# Stepwise mutation of an antibody Fv against flagellar protein FlgN

The target is flagellar protein FlgN from Methylobacteriaceae.

Target sequence: MLLACIKRLEAVVEEETEALEARRAVDLDGLNRRKSQGLLELTRLTRGLDVAALDTTVAIHLARLRDKLARNQQVVALHLRALEEIDDTLAQVALAAESDGTYSARANLRS

Starting Fv, numbered sequentially along each chain: VH: QITLKESGPTLVKPTQTLTLTCTFSGFSPQFTSYIDSWIRQPPGKALEWLALILGTDLKRNNPSLKSRLTVTKDTSKNQVVLTMTNMDPVDTATYYCAREVVVTGDVYWGQGTLVTVSS VL: DIQMTQSPSSLSTSVGDRVTITCRASQGIDSLPAWYQQKPGKAPKLLIYETSNLASGVASRFSGSGSGTDFTFTISSLQPEDVATYFCQQLKDNRFTFGQGTKLEIK

The predicted pose of the binder on its target:
Amino acid sequence: MLLACIKRLEAVVEEETEALEARRAVDLDGLNRRKSQGLLELTRLTRGLDVAALDTTVAIHLARLRDKLARNQQVVALHLRALEEIDDTLAQVALAAESDGTYSARANLRS
Amino acid sequence: QITLKESGPTLVKPTQTLTLTCTFSGFSPQFTSYIDSWIRQPPGKALEWLALILGTDLKRNNPSLKSRLTVTKDTSKNQVVLTMTNMDPVDTATYYCAREVVVTGDVYWGQGTLVTVSS
Amino acid sequence: DIQMTQSPSSLSTSVGDRVTITCRASQGIDSLPAWYQQKPGKAPKLLIYETSNLASGVASRFSGSGSGTDFTFTISSLQPEDVATYFCQQLKDNRFTFGQGTKLEIK
């Protein structure tokens, strides 16, 4: 039960990481729901668990999951930063177009 | 380049304690979890696993060697140390260290060091 | 106690032939064995991990399969550089265990 939960989480996390690295279209909301459900189940199954007494296979898979989650967080953060940079570029193009014949509406919206 | 290097004595007398050090180099700083193992191979015989350490704190020893084995890890020196007490001529073997990168599953081995136990 | 039994213990065959080595665990559930190659005087080299996954930089002629207690390692077309001893390896019940090895030679 615990090992199966960990393996399912590894698969979901790896699916999202690979899709984002490959820039494939993927159902991110569905993946996030599956990650959240798996993390909640994992938390329940590991409450009060003695890590030093774990079966070695379970301990290895937990370490693998932790490392895959850390990689996943990096890839998600890079993806979000790329979206922010594109939004900033589009805003600067819109501002330049407005400056050619209009005032800057974006500057007026701040505050 | 990734390397593992076993170092320590090549000749040990019976009853003495063997201390071997494995020094790791070339591993990416991105990797955060390793399985570090000691394995031996008596001349002409199969590999025998001795001990492992996962990360810094989770340790497992081969139960057939009981409390003869201690494994410690110093991440600041990139080293794992095996201590094996009460050496006997039957412990003569090539001793290897190995490292698995947990996230990728890649396994790297040292070249091995032959340890001879004799009077 | 978990033990790995390999067969055959030795094999002599020709370049280009298909080679099959089997490994059987004495106890069975999800076992995800690895396969190693060891040439004389050298450290083992990982070829296959978790039953069927090819390790980085390993030629595609190597493959693995199996489930439960029975696992198979295959070389699709034997090359001269494949002369070595091959080991299966498993981690279960807090123990690494190695098979006794299969010595592969070319006629």

All structures and binding changes described here are computational predictions, not measurements.

## Step 1: Heavy-chain Ile35→Leu, Arg60→Tyr and Val102→Ile

In the starting parent, heavy-chain Ile35 rests against target Ile60, while Arg60 hydrogen-bonds to target Thr56 and the backbone of Ala52 and Leu54. Heavy-chain Val102 contacts target Ala63 and Arg64, with a backbone hydrogen bond to the latter.

This variant is predicted to bind far less tightly than the parent and is discarded. It cannot be placed reliably on the target. Loss of the arginine's hydrogen bonds is a plausible cause, but no mutation is isolated.

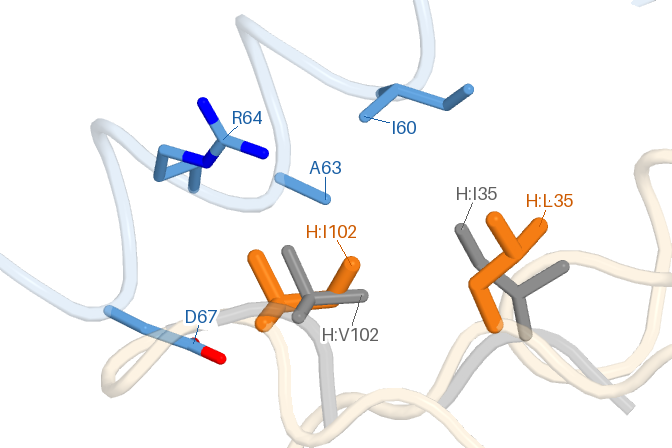
Heavy-chain Val102→Ile and Ile35→Leu, with old side chains in gray, new ones in orange, and target Ile60, Ala63, Arg64 and Asp67 in blue. Each close-up shows one of several predicted models, with close polar atoms joined by dashes; some don't hold up in repeat predictions, and the text doesn't count them.

## Step 2: Heavy-chain Ser33→Thr and Leu54→Asp, light-chain Leu91→Ile

Heavy-chain Ser33 hydrogen-bonds to target Asp67, and heavy-chain Leu54 covers target Ala59, Ile60 and Ala63. Light-chain Leu91 lies against target Thr56.

If mutated this way, the Fv is expected to bind much less strongly, so the parent stays. No dependable binding mode emerges. Burying an aspartate against a nonpolar patch is probably costly, although the other mutations may contribute.

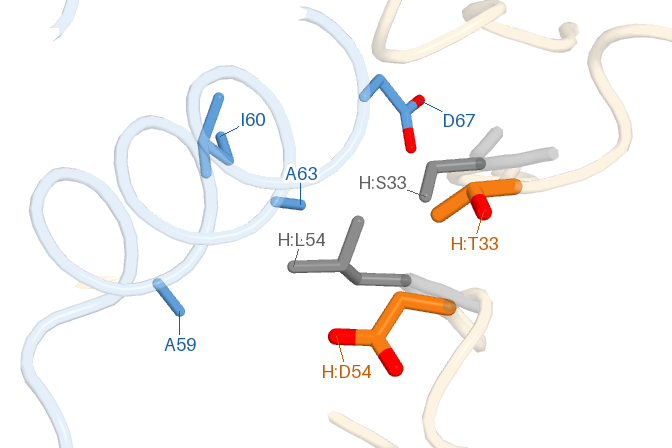
Heavy-chain Ser33→Thr and Leu54→Asp, overlaid on the parent's pose, with target Ala59, Ile60, Ala63 and Asp67.

## Step 3: Light-chain Leu91→Ile

Light-chain Leu91, which contacts target Thr56, now changes alone.

The computed result is approximate parity with the parent, which is retained. Isoleucine only grazes target Thr57 and Ile60, and heavy-chain Leu54 loses contact with target Ile60. The site appears to tolerate either branching pattern.

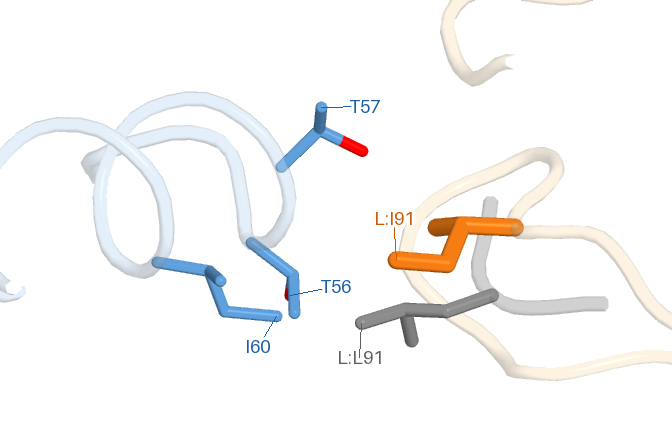
Light-chain Leu91→Ile beside target Thr56, Thr57 and Ile60.

## Step 4: Heavy-chain Ile35→Leu, light-chain Ile29→Phe and Lys92→Tyr

Heavy-chain Ile35, in CDR-H1, meets target Ile60. Light-chain Ile29 in CDR-L1 and Lys92 in CDR-L3 make no persistent target contact.

The predicted change in binding is an increase, and the variant becomes the parent. Heavy-chain Leu35 still meets target Ile60, neither new aromatic residue steadily engages the target, and light-chain Asn94 loses its packing against target Thr56. These contacts do not explain the gain, which cannot be assigned to any one mutation.

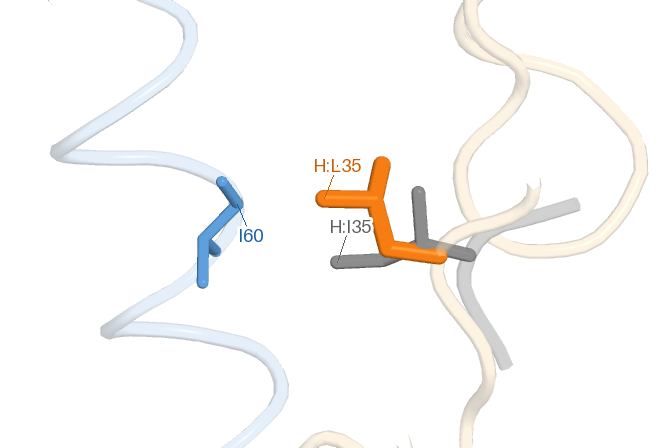
Heavy-chain Ile35→Leu beside target Ile60.

## Step 5: Heavy-chain Val102→Leu

Val102, in CDR-H3, sits against target Ala63 and Arg64 and forms a backbone hydrogen bond to that arginine.

Bearing this mutation, the Fv binds less strongly in the model, and valine is kept. Leucine preserves the same interactions, and light-chain Asn94 regains its packing against target Thr56. The contacts give no clear cause, though the longer side chain may fit less comfortably against the helix.

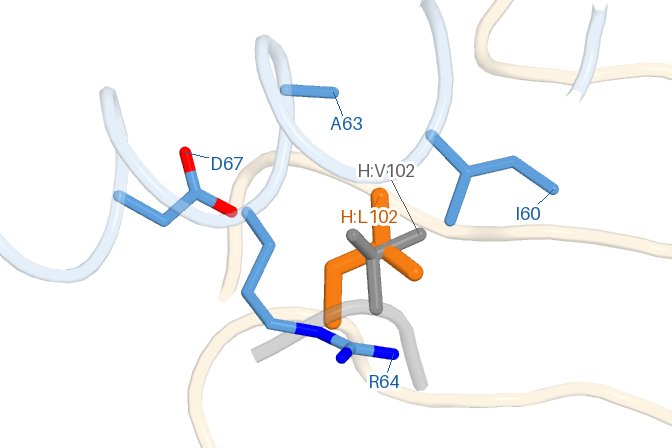
Heavy-chain Val102→Leu with target Ile60, Ala63, Arg64 and Asp67.

## Step 6: Heavy-chain Arg60→Tyr and Gly105→Thr

Arg60, in CDR-H2, hydrogen-bonds to target Thr56 and the backbone of target Leu54. Gly105, in CDR-H3, brushes target Arg64.

With both mutations installed, the Fv is predicted to be a far inferior binder and is set aside. Its placement is uncertain. As in step 1, tyrosine may fail to replace the arginine's hydrogen bonds, but adding a side chain at the glycine could also distort CDR-H3.

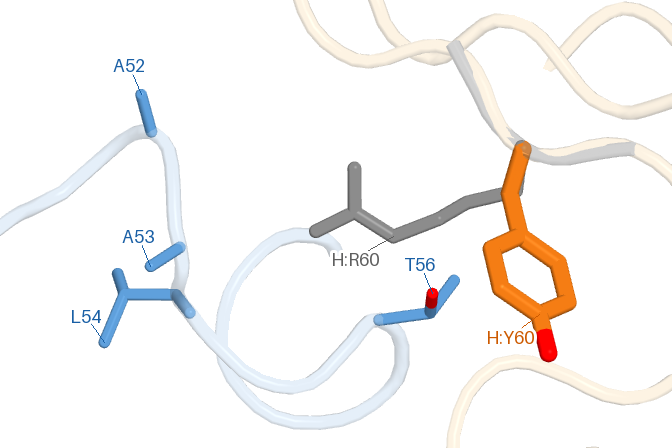
Heavy-chain Arg60→Tyr, overlaid on the parent's pose, with target Ala52, Ala53, Leu54 and Thr56.

## Step 7: Heavy-chain Ser33→Arg, light-chain Asp93→Ser

Heavy-chain Ser33, in CDR-H1, holds target Asp67 through side-chain and backbone hydrogen bonds. Light-chain Asp93 has no lasting target contact in this parent.

Taken together, the mutations are predicted to loosen binding, and neither is kept. The new arginine lies against target Asp67 and forms a salt bridge with it, while the new serine finds no partner. However, the arginine also approaches target Arg66. That repulsion and the lost hydrogen bonds may outweigh the salt bridge.

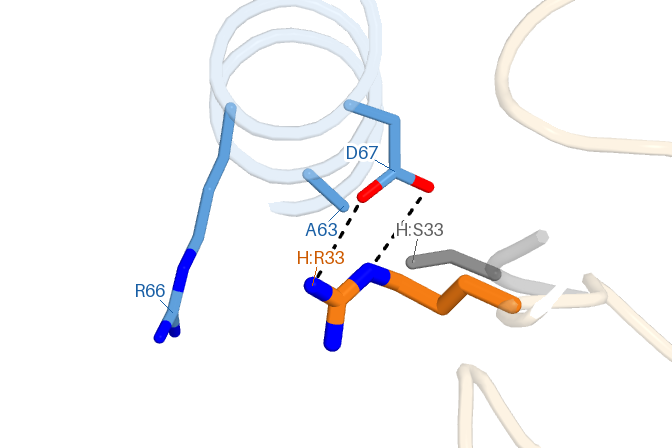
Heavy-chain Ser33→Arg with target Ala63, Arg66 and Asp67.

## Step 8: Heavy-chain Leu52→Phe

Leu52, in CDR-H2, rests against target Thr56.

If given phenylalanine here, the Fv is expected to bind less strongly, so leucine stays. The ring maintains the contact, but heavy-chain Arg60 loses its hydrogen bond to the same threonine. The added bulk probably disturbs this neighboring polar interaction.

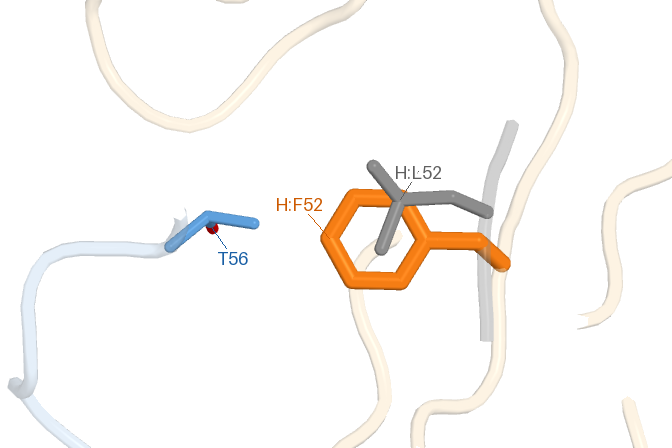
Heavy-chain Leu52→Phe beside target Thr56.

## Step 9: Heavy-chain Leu35→Met

Leu35, acquired in step 4, contacts target Ile60.

The computed result is a loss relative to the parent, which is retained. Methionine reaches the same target residue, so the contacts do not account for the difference. Its flexible, unbranched chain may fill the space less snugly.

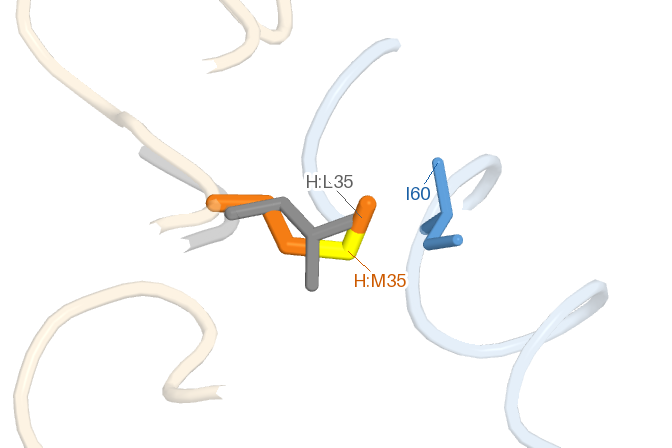
Heavy-chain Leu35→Met beside target Ile60.

## Step 10: Heavy-chain Leu35→Gly, light-chain Leu91→Ile

Heavy-chain Leu35 meets target Ile60, and light-chain Leu91 lies across target Thr56 and Thr57.

The predicted change is a large decrease in binding, and the pair is dropped. No reliable complex is obtained. Because the light-chain mutation is roughly neutral in the earlier parent, glycine is the likelier cause: it removes the nonpolar side chain facing target Ile60 and may loosen CDR-H1.

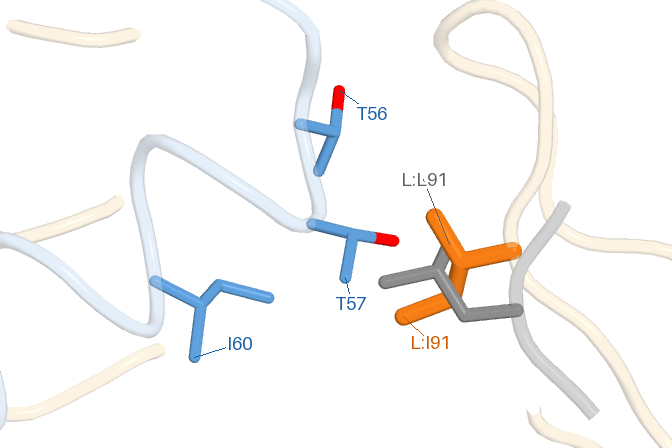
Light-chain Leu91→Ile with target Thr56, Thr57 and Ile60.

## Step 11: Heavy-chain Thr32→Leu and Thr56→Glu

In this parent, heavy-chain Thr32 in CDR-H1 only skims target Asp67. Heavy-chain Thr56, in CDR-H2, has no stable target contact.

Bearing both mutations, the Fv binds more strongly in the model and becomes the parent. Leucine settles against target Asp67, whereas glutamate makes no consistent contact. Fuller packing is a plausible explanation, but an indirect or longer-range electrostatic effect of the glutamate cannot be excluded.

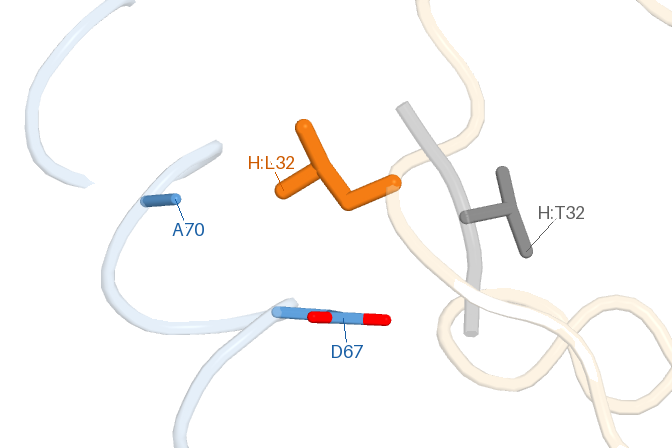
Heavy-chain Thr32→Leu with target Asp67 and Ala70.

## Step 12: Heavy-chain Leu32→Lys and Ser33→Gln, light-chain Ser31→Asp

Heavy-chain Leu32 rests on target Asp67, and Ser33 hydrogen-bonds to target Arg66 and Asp67. Light-chain Ser31 makes glancing contact with target Thr57.

With these mutations installed, the Fv is predicted to be an inferior binder and is not retained. Lysine scarcely reaches target Asp67, and glutamine contacts target Ala63 and Asp67 without the serine's hydrogen bonds. The new aspartate meets target Thr57, and heavy-chain Arg60 gains a hydrogen bond to the target Ala52 backbone. These additions apparently fail to offset the losses in CDR-H1.

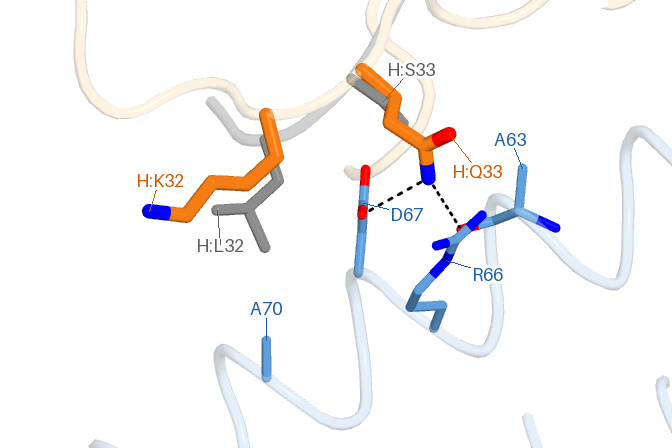
Heavy-chain Ser33→Gln and Leu32→Lys with target Ala63, Arg66, Asp67 and Ala70.

## Step 13: Heavy-chain Leu32→Thr and Tyr34→Leu, light-chain Arg95→Gln

Heavy-chain Leu32 contacts target Asp67. Neither heavy-chain Tyr34 nor light-chain Arg95 steadily engages the target.

This variant is predicted to bind less tightly than the parent and is discarded. Threonine only brushes target Asp67, and the other new residues remain unengaged, although heavy-chain Phe31 gains contact with target Ala70 and Gln74. The result fits a benefit from heavy-chain Leu32, but the accompanying mutations could also alter loop support.

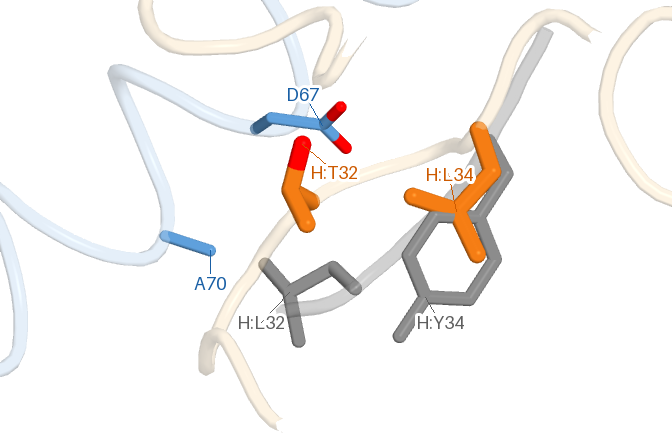
Heavy-chain Leu32→Thr and Tyr34→Leu with target Asp67 and Ala70.

## Step 14: Heavy-chain Leu32→Lys and Leu54→Tyr, light-chain Asp30→Tyr

Heavy-chain Leu32 meets target Asp67, and heavy-chain Leu54 covers target Ala59, Ile60 and Ala63. Light-chain Asp30 sits near the like charge of target Asp55.

If so mutated, the Fv is expected to bind far less strongly, and the parent stays. The new contacts cannot be assigned with confidence. Tyrosine may be too large for the nonpolar patch, and any relief of charge repulsion seems insufficient, but the effects are not separable.

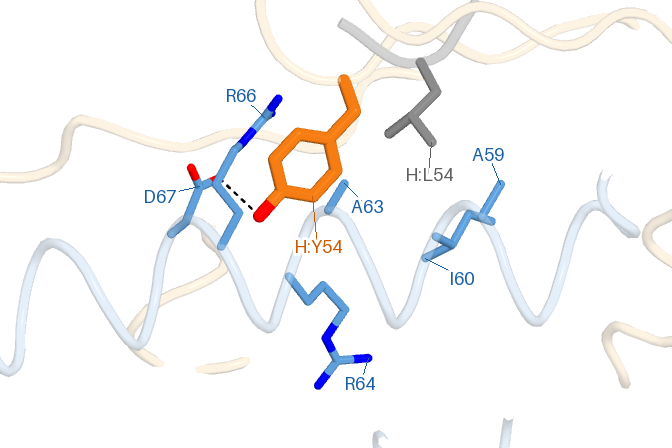
Heavy-chain Leu54→Tyr with target Ala59, Ile60, Ala63 and neighboring helix residues.

## Step 15: Heavy-chain Arg60→Glu

Arg60 hydrogen-bonds to target Thr56 and the backbone of target Leu54, where a loop enters the helix.

The computed result is a large loss relative to the parent, so arginine is kept. The variant has no well-defined docking position. Glutamate is shorter, cannot donate hydrogen bonds to a backbone carbonyl, and may be repelled by target Asp55. A need for arginine's reach and donor groups would also fit both tyrosine-containing variants at this position.

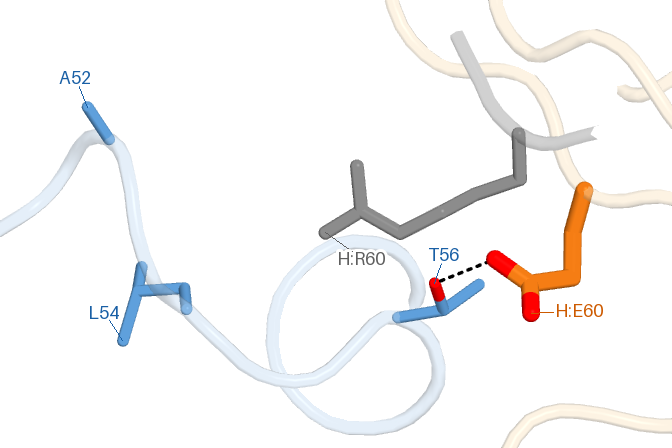
Heavy-chain Arg60→Glu with target Ala52, Leu54 and Thr56.

## Step 16: Heavy-chain Leu54→Asn and Val103→Ile

Heavy-chain Leu54, in CDR-H2, spans target Ala59, Ile60 and Ala63. Val103, in CDR-H3, contacts target Asp67 and Lys68.

The predicted change is a decrease in binding, and neither mutation is kept. Asparagine trades the nonpolar contacts for a hydrogen bond to target Arg66, and isoleucine retains only target Asp67. Heavy-chain Val102 loses target Ala63 and its backbone hydrogen bond to target Arg64. Heavy-chain Leu58, Arg60 and Val102 gain packing against target Ala59, Thr56 and Asp67, respectively, suggesting a shifted, less favorable fit.

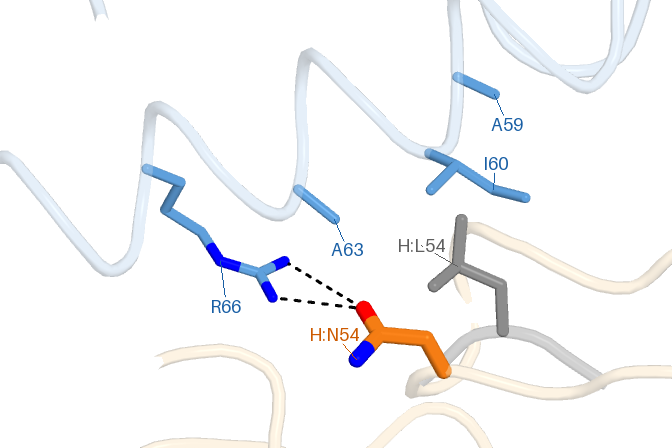
Heavy-chain Leu54→Asn with target Ala59, Ile60, Ala63 and Arg66.

## Step 17: Heavy-chain Val103→Tyr

Val103 lies against target Asp67 and Lys68.

Bearing tyrosine here, the Fv binds more strongly in the model, and the mutation is carried forward. The ring preserves those contacts and extends to target Arg71, a turn farther along the helix. The gain probably reflects broader packing against the long lysine and arginine side chains, which the isoleucine of step 16 does not provide.

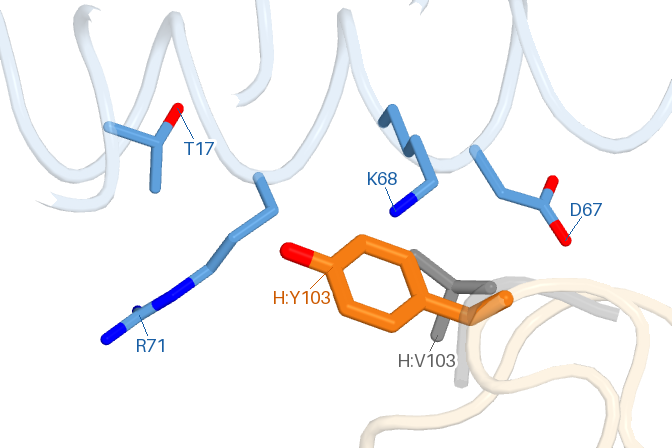
Heavy-chain Val103→Tyr with target Thr17, Asp67, Lys68 and Arg71.

## The resulting design

The best design overall is the step 17 variant, carrying heavy-chain Thr32→Leu, Ile35→Leu, Thr56→Glu and Val103→Tyr with light-chain Ile29→Phe and Lys92→Tyr. It is predicted to bind far better than the starting Fv, and its interface is modelled with moderate confidence.

Final Fv: VH: QITLKESGPTLVKPTQTLTLTCTFSGFSPQFLSYLDSWIRQPPGKALEWLALILGEDLKRNNPSLKSRLTVTKDTSKNQVVLTMTNMDPVDTATYYCAREVVYTGDVYWGQGTLVTVSS VL: DIQMTQSPSSLSTSVGDRVTITCRASQGFDSLPAWYQQKPGKAPKLLIYETSNLASGVASRFSGSGSGTDFTFTISSLQPEDVATYFCQQLYDNRFTFGQGTKLEIK

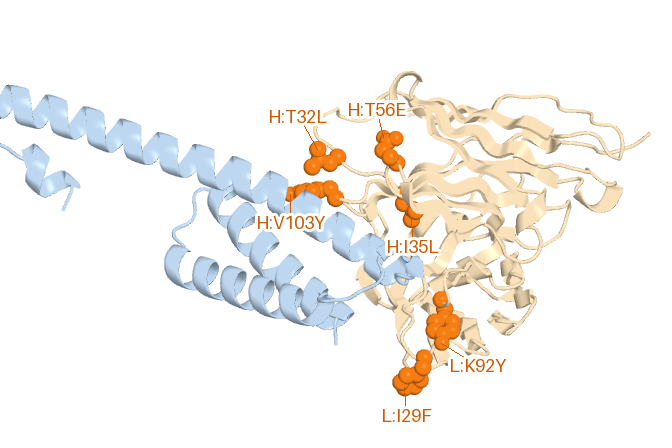
The final complex, with the target in pale blue, the Fv in pale orange, and side chains that differ from the start as orange spheres.

## What the predictions favor against FlgN

The predictions favor a binder that follows the target helix from Thr56 to Arg71. Its nonpolar patch of Ala59, Ile60 and Ala63 suits branched aliphatic residues: heavy-chain Leu35, Leu54 and Val102. Larger side chains fit farther along, where heavy-chain Tyr103 reaches target Arg71 and heavy-chain Leu32, whose benefit is less certain, covers target Asp67.

Polar anchors flank the patch. Heavy-chain position 60 favors arginine for target Leu54 and Thr56, and heavy-chain position 33 appears to favor a small hydrogen-bonding serine beside target Arg66 and Asp67. Heavy-chain Glu100 and light-chain Glu50 form salt bridges with target Arg64, and light-chain Asn94 hydrogen-bonds to target Thr56, although none is tested by mutation. Light-chain position 91 accepts leucine or isoleucine.

The predictions disfavor charge reversal at heavy-chain position 60, extra bulk at 52 and 102, and methionine at 35. Combined mutations also argue against glycine at heavy-chain position 35, polar or aromatic residues at 54, and long side chains at 33. New contacts look most useful when they leave the existing hydrogen bonds and close nonpolar fit intact.